# Side-Chain Edits in a Minibinder for Chorismate Mutase

The target was chorismate mutase from Pseudomonadota.

Target sequence: MKAPNQCKNLEDVRVGIDAIDKEIITLLSRRLGYVLTAANYKKTEADIPAPERVKVMLKDRRSWAQEAKISSEFITALFEHIIQWYINTQILHWRELDKTKEKKDGF

Starting binder, the first baseline: MSAKERAKAYAQRLIRAAERIMDRVEGIDERLDSYAFQIYWHSKQVVSFLENGMPMESVRRALREAEKAIRKYRRAA

Backbone model:
Amino acid sequence: MKAPNQCKNLEDVRVGIDAIDKEIITLLSRRLGYVLTAANYKKTEADIPAPERVKVMLKDRRSWAQEAKISSEFITALFEHIIQWYINTQILHWRELDKTKEKKDGF
Amino acid sequence: MSAKERAKAYAQRLIRAAERIMDRVEGIDERLDSYAFQIYWHSKQVVSFLENGMPMESVRRALREAEKAIRKYRRAA
Repeated sequence: MKAPNQCKNLEDVRVGIDAIDKEIITLLSRRLGYVLTAANYKKTEADIPAPERVKVMLKDRRSWAQEAKISSEFITALFEHIIQWYINTQILHWRELDKTKEKKDGF
Repeated sequence: MSAKERAKAYAQRLIRAAERIMDRVEGIDERLDSYAFQIYWHSKQVVSFLENGMPMESVRRALREAEKAIRKYRRAA
């Protein structure tokens, strides 16, 4: 993958963007692994949305966007969407775990 | 209007109200800002849950949490 200032044409640029997007998707998949693991530590479904934690997360992500010299407004909106989708997925996973726990425990 | 459409419309109104509150109190009153963010986030959850076909139990729980945050906000304001 060529550095941006080493690209000689649009094809070189597109190869670079595609490589970066693949890495982003891989990292999002790894993030999902942690989100699903977090379900093991949630006592009730109501614990999953975690607005106080999300507020801290968005504050940190805003700061990191500023350090990376990318729009903090864009990054904040992006991570709101990411977090929302992961909360939905964690809830569905938690419900499956809860069903298994009920069967295992004889509820 | 269906119950789902009514819940979504209500949540969207709460999102806008919470945004107006946060705009007013950010950097001024951390407690009110925190309660407004809870209203905002739970209301965003209601919309997301409806759009993604989540169980209605989850939608109703998110609505109850948004309303709980509204009561916290009103008591502190």

All structures and outcomes described here were predicted computationally, not measured.

## 1. W41T

Binder Trp41, on helix 2, hydrogen-bonded to the backbone of target Pro49 and lay against Pro51, Val54, Glu80, Ile83, Gln84 and Ile87. After W41T, the predicted affinity was far lower. The binder could no longer be placed reliably, probably because threonine was much too small to replace the indole ring.

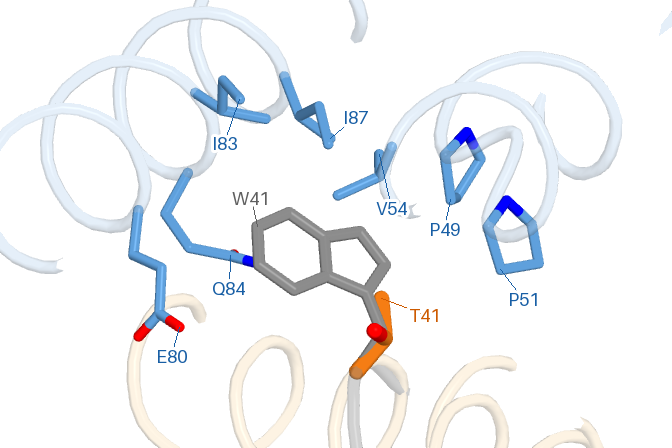
W41T near target Pro49, Val54 and Ile83, with the old side chain gray, the new one orange and target residues blue. These views use one predicted model apiece and draw its polar contacts as dashes; only those that persist from model to model count as bonds in the text.

## 2. W41K

This variant put lysine in place of the same tryptophan, which spanned target Pro51 and Ile87. The model indicated that W41K greatly weakened the interface. No dependable binding arrangement emerged. Lysine is long, but a flexible, charged chain was presumably a poor match for this largely nonpolar site. Trp41 stayed.

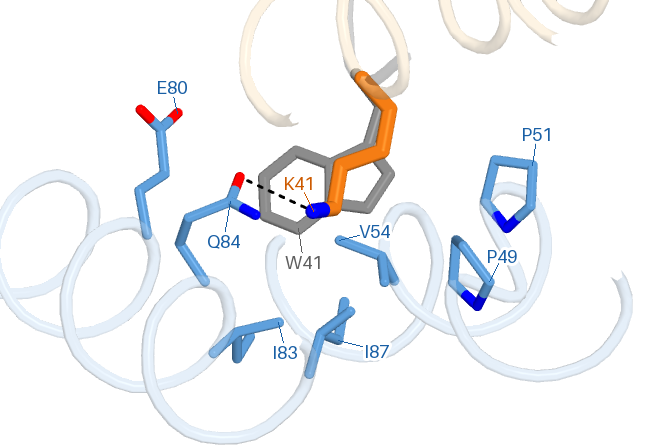
W41K near target Pro51, Ile83 and Ile87.

## 3. M54S+S58Y

Binder Met54, in a loop, touched target Asn88, Ile91 and Leu92, while binder Ser58, on helix 3, hydrogen-bonded to target Glu45 and Arg95. In this binder, M54S+S58Y reduced predicted binding.

Ser54 only grazed target Asn88. Tyr58 leaned on target Ile91, Leu92 and Arg95, hydrogen-bonding to the last. Binder Gln45 and Ser48 also lost their hydrogen bonds to the target, suggesting a disturbance that reached helix 2. Either edit could have been responsible, and neither was kept.

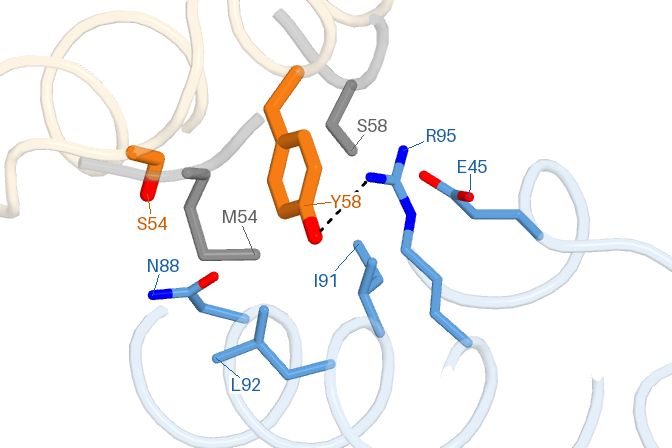
M54S+S58Y near target Asn88, Ile91, Leu92 and Arg95.

## 4. Q45T

Binder Gln45, on helix 2, hydrogen-bonded to target Gln84 and touched Ile87. After Q45T, the predicted affinity was far higher, and this variant became the baseline.

Thr45 kept the hydrogen bond without the Ile87 contact, and binder Ser48 settled against target Gln84. A shorter side chain may have let the helix sit more snugly, although these modest changes hardly explained so large a gain.

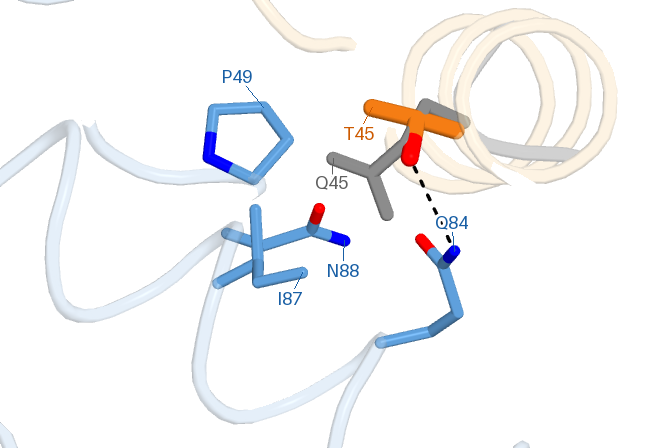
Q45T near target Gln84, Ile87 and Asn88.

## 5. S58V

Binder Ser58, the hydrogen-bond partner of target Glu45 and Arg95, was changed to valine. According to the model, S58V left the interface about as strong. Valine only brushed target Glu45, Ile91 and Arg95, while binder Asn52 gained contact with target Asn88. The serine's hydrogen bonds were apparently dispensable or compensated. The baseline was unchanged.

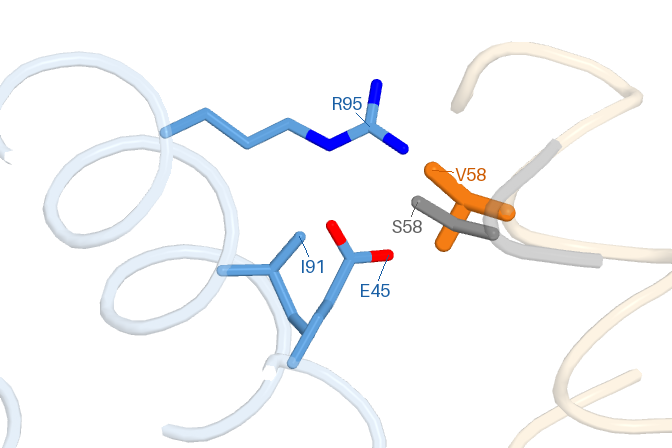
S58V near target Glu45, Ile91 and Arg95.

## 6. E30D+E57M

Binder Glu30, on helix 2, formed a salt bridge with target Lys55, and binder Glu57, on helix 3, formed one with target Arg95. Together, E30D+E57M reduced computed binding and were set aside. Neither new residue maintained contact with the target. Aspartate kept the charge but may have been too short to reach Lys55, though this variant could not separate the two edits.

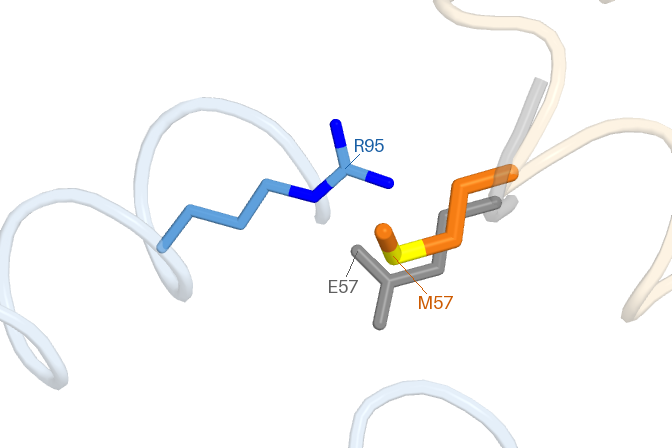
E57M near target Arg95.

## 7. E57K

This edit reversed the charge of binder Glu57, the partner of target Arg95. After E57K, the expected affinity was lower, so the baseline stood. Lys57 found no lasting partner, and binder Met54 lost contact with target Asn88. A positive charge near Arg95 was plausibly repelled.

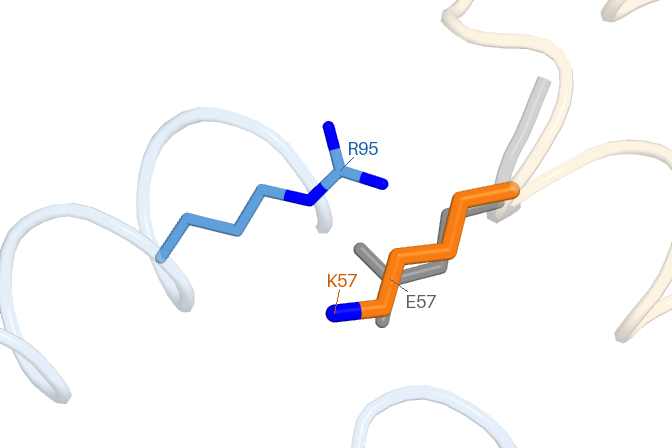
E57K near target Arg95.

## 8. E57G

Here binder Glu57 lost the entire side chain that paired with target Arg95. The model showed little change in interface strength with E57G, and the baseline was retained. Glycine scarcely reached Arg95, so the salt bridge seemed to contribute little. By inference, E57K had suffered from its added positive charge, and E30D became the likelier, though unproven, liability in variant 6.

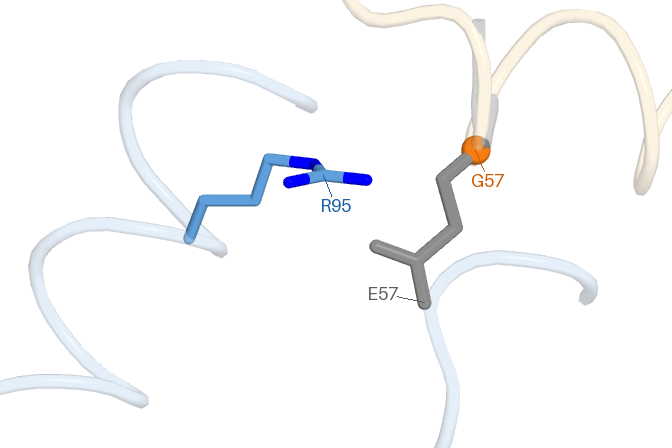
E57G near target Arg95.

## 9. F37M+R61A

Binder Phe37, on helix 2, covered target Pro51, Val54, Lys55 and Leu58. Binder Arg61, on helix 3, formed a salt bridge with target Glu45 but lay near the target's positive Arg95. F37M+R61A reduced modelled binding and was not kept.

Met37 reached only target Val54 and Lys55, and Ala61 made no consistent contact, although binder His42 now touched target Pro49. Lost packing at either edited position could have caused the decline.

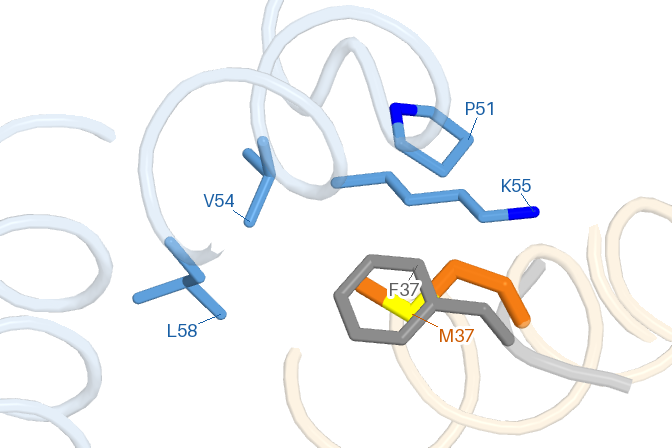
F37M near target Pro51, Val54, Lys55 and Leu58.

## 10. Y40R

Binder Tyr40, on helix 2, rested against target Glu80 and hydrogen-bonded to it. After Y40R, the predicted affinity was lower. Arg40 formed a salt bridge with Glu80, but this apparently did not replace the ring's packing and the hydroxyl's bond. Charge pairs often gain little because both partners must shed water. Tyr40 stayed.

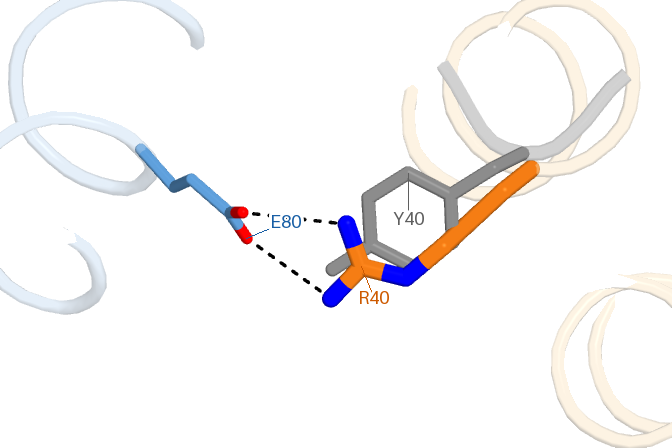
Y40R near target Glu80.

## 11. H42M+F49Q

On binder helix 2, His42 touched target Pro51, and Phe49 lay against target Ile87, Asn88 and Ile91. The model indicated that H42M+F49Q strengthened the interface, and both edits entered the baseline.

Met42 contacted target Pro49 as well as Pro51, while binder Trp41 lost its packing against Pro49. Gln49 hydrogen-bonded to target Asn88. Methionine may have suited the nonpolar proline rings, and glutamine the polar amide, but neither edit was tested alone.

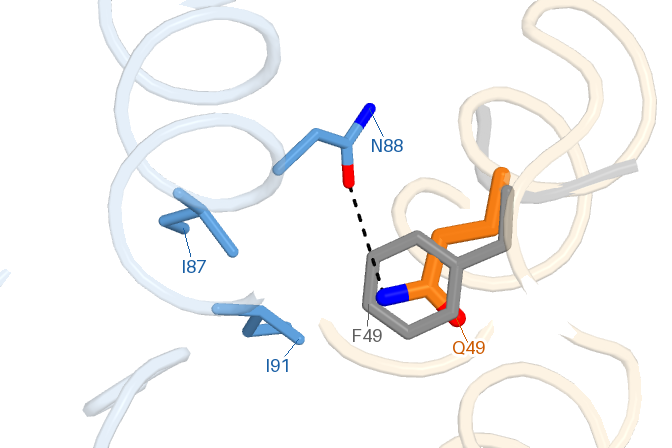
F49Q near target Ile87, Asn88 and Ile91.

## 12. D33L

Binder Asp33, on helix 2, formed a salt bridge with target Lys55. In this binder, D33L reduced predicted binding and was dropped. Leucine still touched Lys55, and binder Gln38 gained a hydrogen bond to target Glu52, but these seemingly did not make up for the missing negative charge.

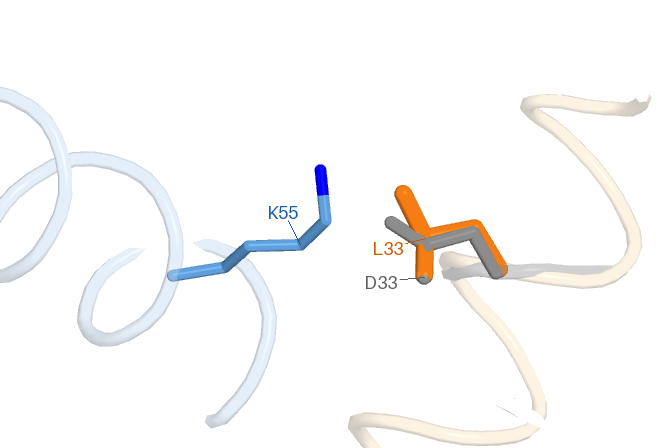
D33L near target Lys55.

## 13. R61I

Binder Arg61 still paired with target Glu45 while sitting close to target Arg95. After R61I, the computed affinity was higher, and the edit joined the baseline.

Ile61 nestled against target Glu45 and Ala46. Binder Glu65 also reached Ala46, and binder Trp41 regained its packing against target Pro49, although binder Pro55 left target Arg95. Compact packing and relief of charge repulsion probably outweighed the lost salt bridge.

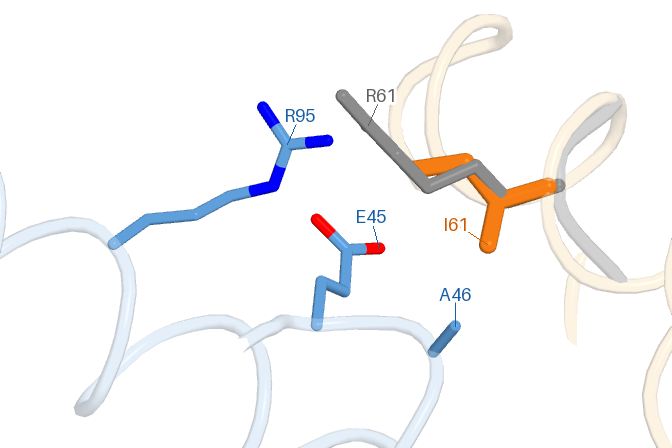
R61I near target Glu45, Ala46 and Arg95.

## 14. W41L

Leucine replaced binder Trp41, which bonded to the backbone of target Pro49 and stretched from target Val54 to Ile87. In the model, W41L weakened the interface. Leu41 touched only target Pro51 and Val54, and binder Lys44 lost its salt bridge with target Glu80. Nonpolar character apparently was not enough without the indole's breadth and hydrogen-bond donor, and Trp41 remained.

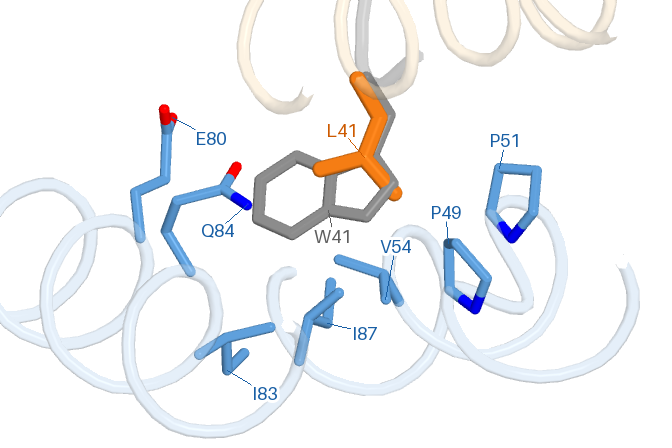
W41L near target Pro49, Pro51, Val54 and Glu80.

## 15. F37R

Binder Phe37, lying across target Pro51, Val54, Lys55 and Leu58, became arginine. F37R sharply reduced predicted binding and was rejected. Arg37 touched only the like-charged Lys55, and binder Glu30 lost its salbridge partner in that lysine. Repulsion probably compounded the loss of nonpolar coverage.

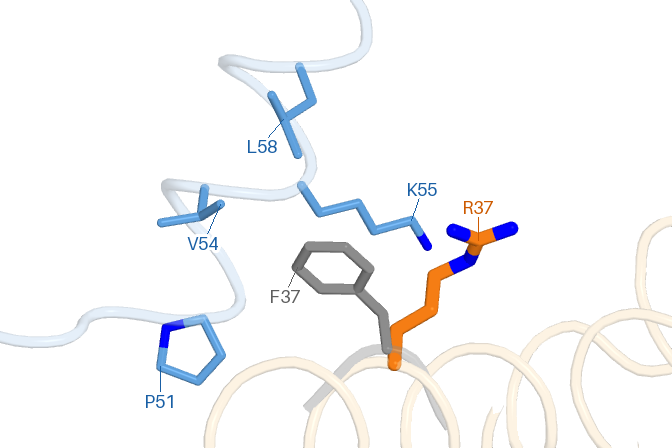
F37R near target Pro51, Val54, Lys55 and Leu58.

## 16. S48Y

Binder Ser48, on helix 2, touched target Gln84 and hydrogen-bonded to Asn88. After S48Y, the expected affinity was about the same, and the baseline stood. Tyr48 lay against target Gln84, Trp85 and Asn88, and binder Gln38 touched target Glu52. The added packing may simply have offset the lost hydrogen bond.

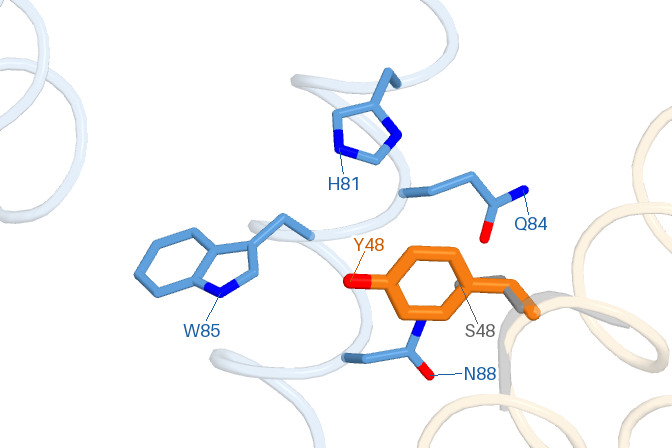
S48Y near target Gln84, Trp85 and Asn88.

## The best design and what the predictions favored

The best design was variant 13, carrying H42M+Q45T+F49Q+R61I, with far stronger predicted binding than the start and a confidently modelled interface.

Final sequence: MSAKERAKAYAQRLIRAAERIMDRVEGIDERLDSYAFQIYWMSKTVVSQLENGMPMESVRIALREAEKAIRKYRRAA

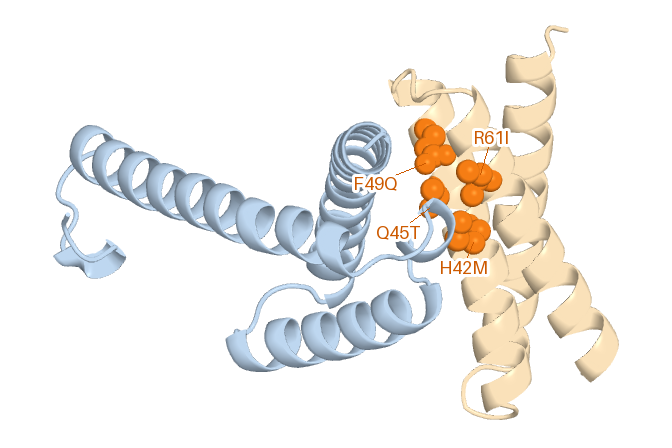
The final complex, with the target pale blue, the binder pale orange and side chains that differ from the start as orange spheres.

The predictions favored an aromatic core on binder helix 2: Trp41 between target Pro49, Val54 and Ile87, Phe37 over target Val54 and Leu58, and Tyr40 against target Glu80. Beside this core, target Lys55 was best met by acidic residues, with aspartate at binder position 33 and possibly glutamate at 30.

Elsewhere on the binder, they favored a short hydrogen-bonding threonine at 45 and a compact, uncharged isoleucine at 61. Met42 and Gln49 were favored as a pair, though the Gln49 hydrogen bond did not persist in the final model. Positions 48, 57 and 58 tolerated tyrosine, glycine and valine, respectively.

The predictions disfavored replacing the core aromatics and placing positive charge near target Lys55 or Arg95. A salt bridge alone was a poor guide, since making one at binder position 40 accompanied a predicted loss, and giving one up at 61 a predicted gain.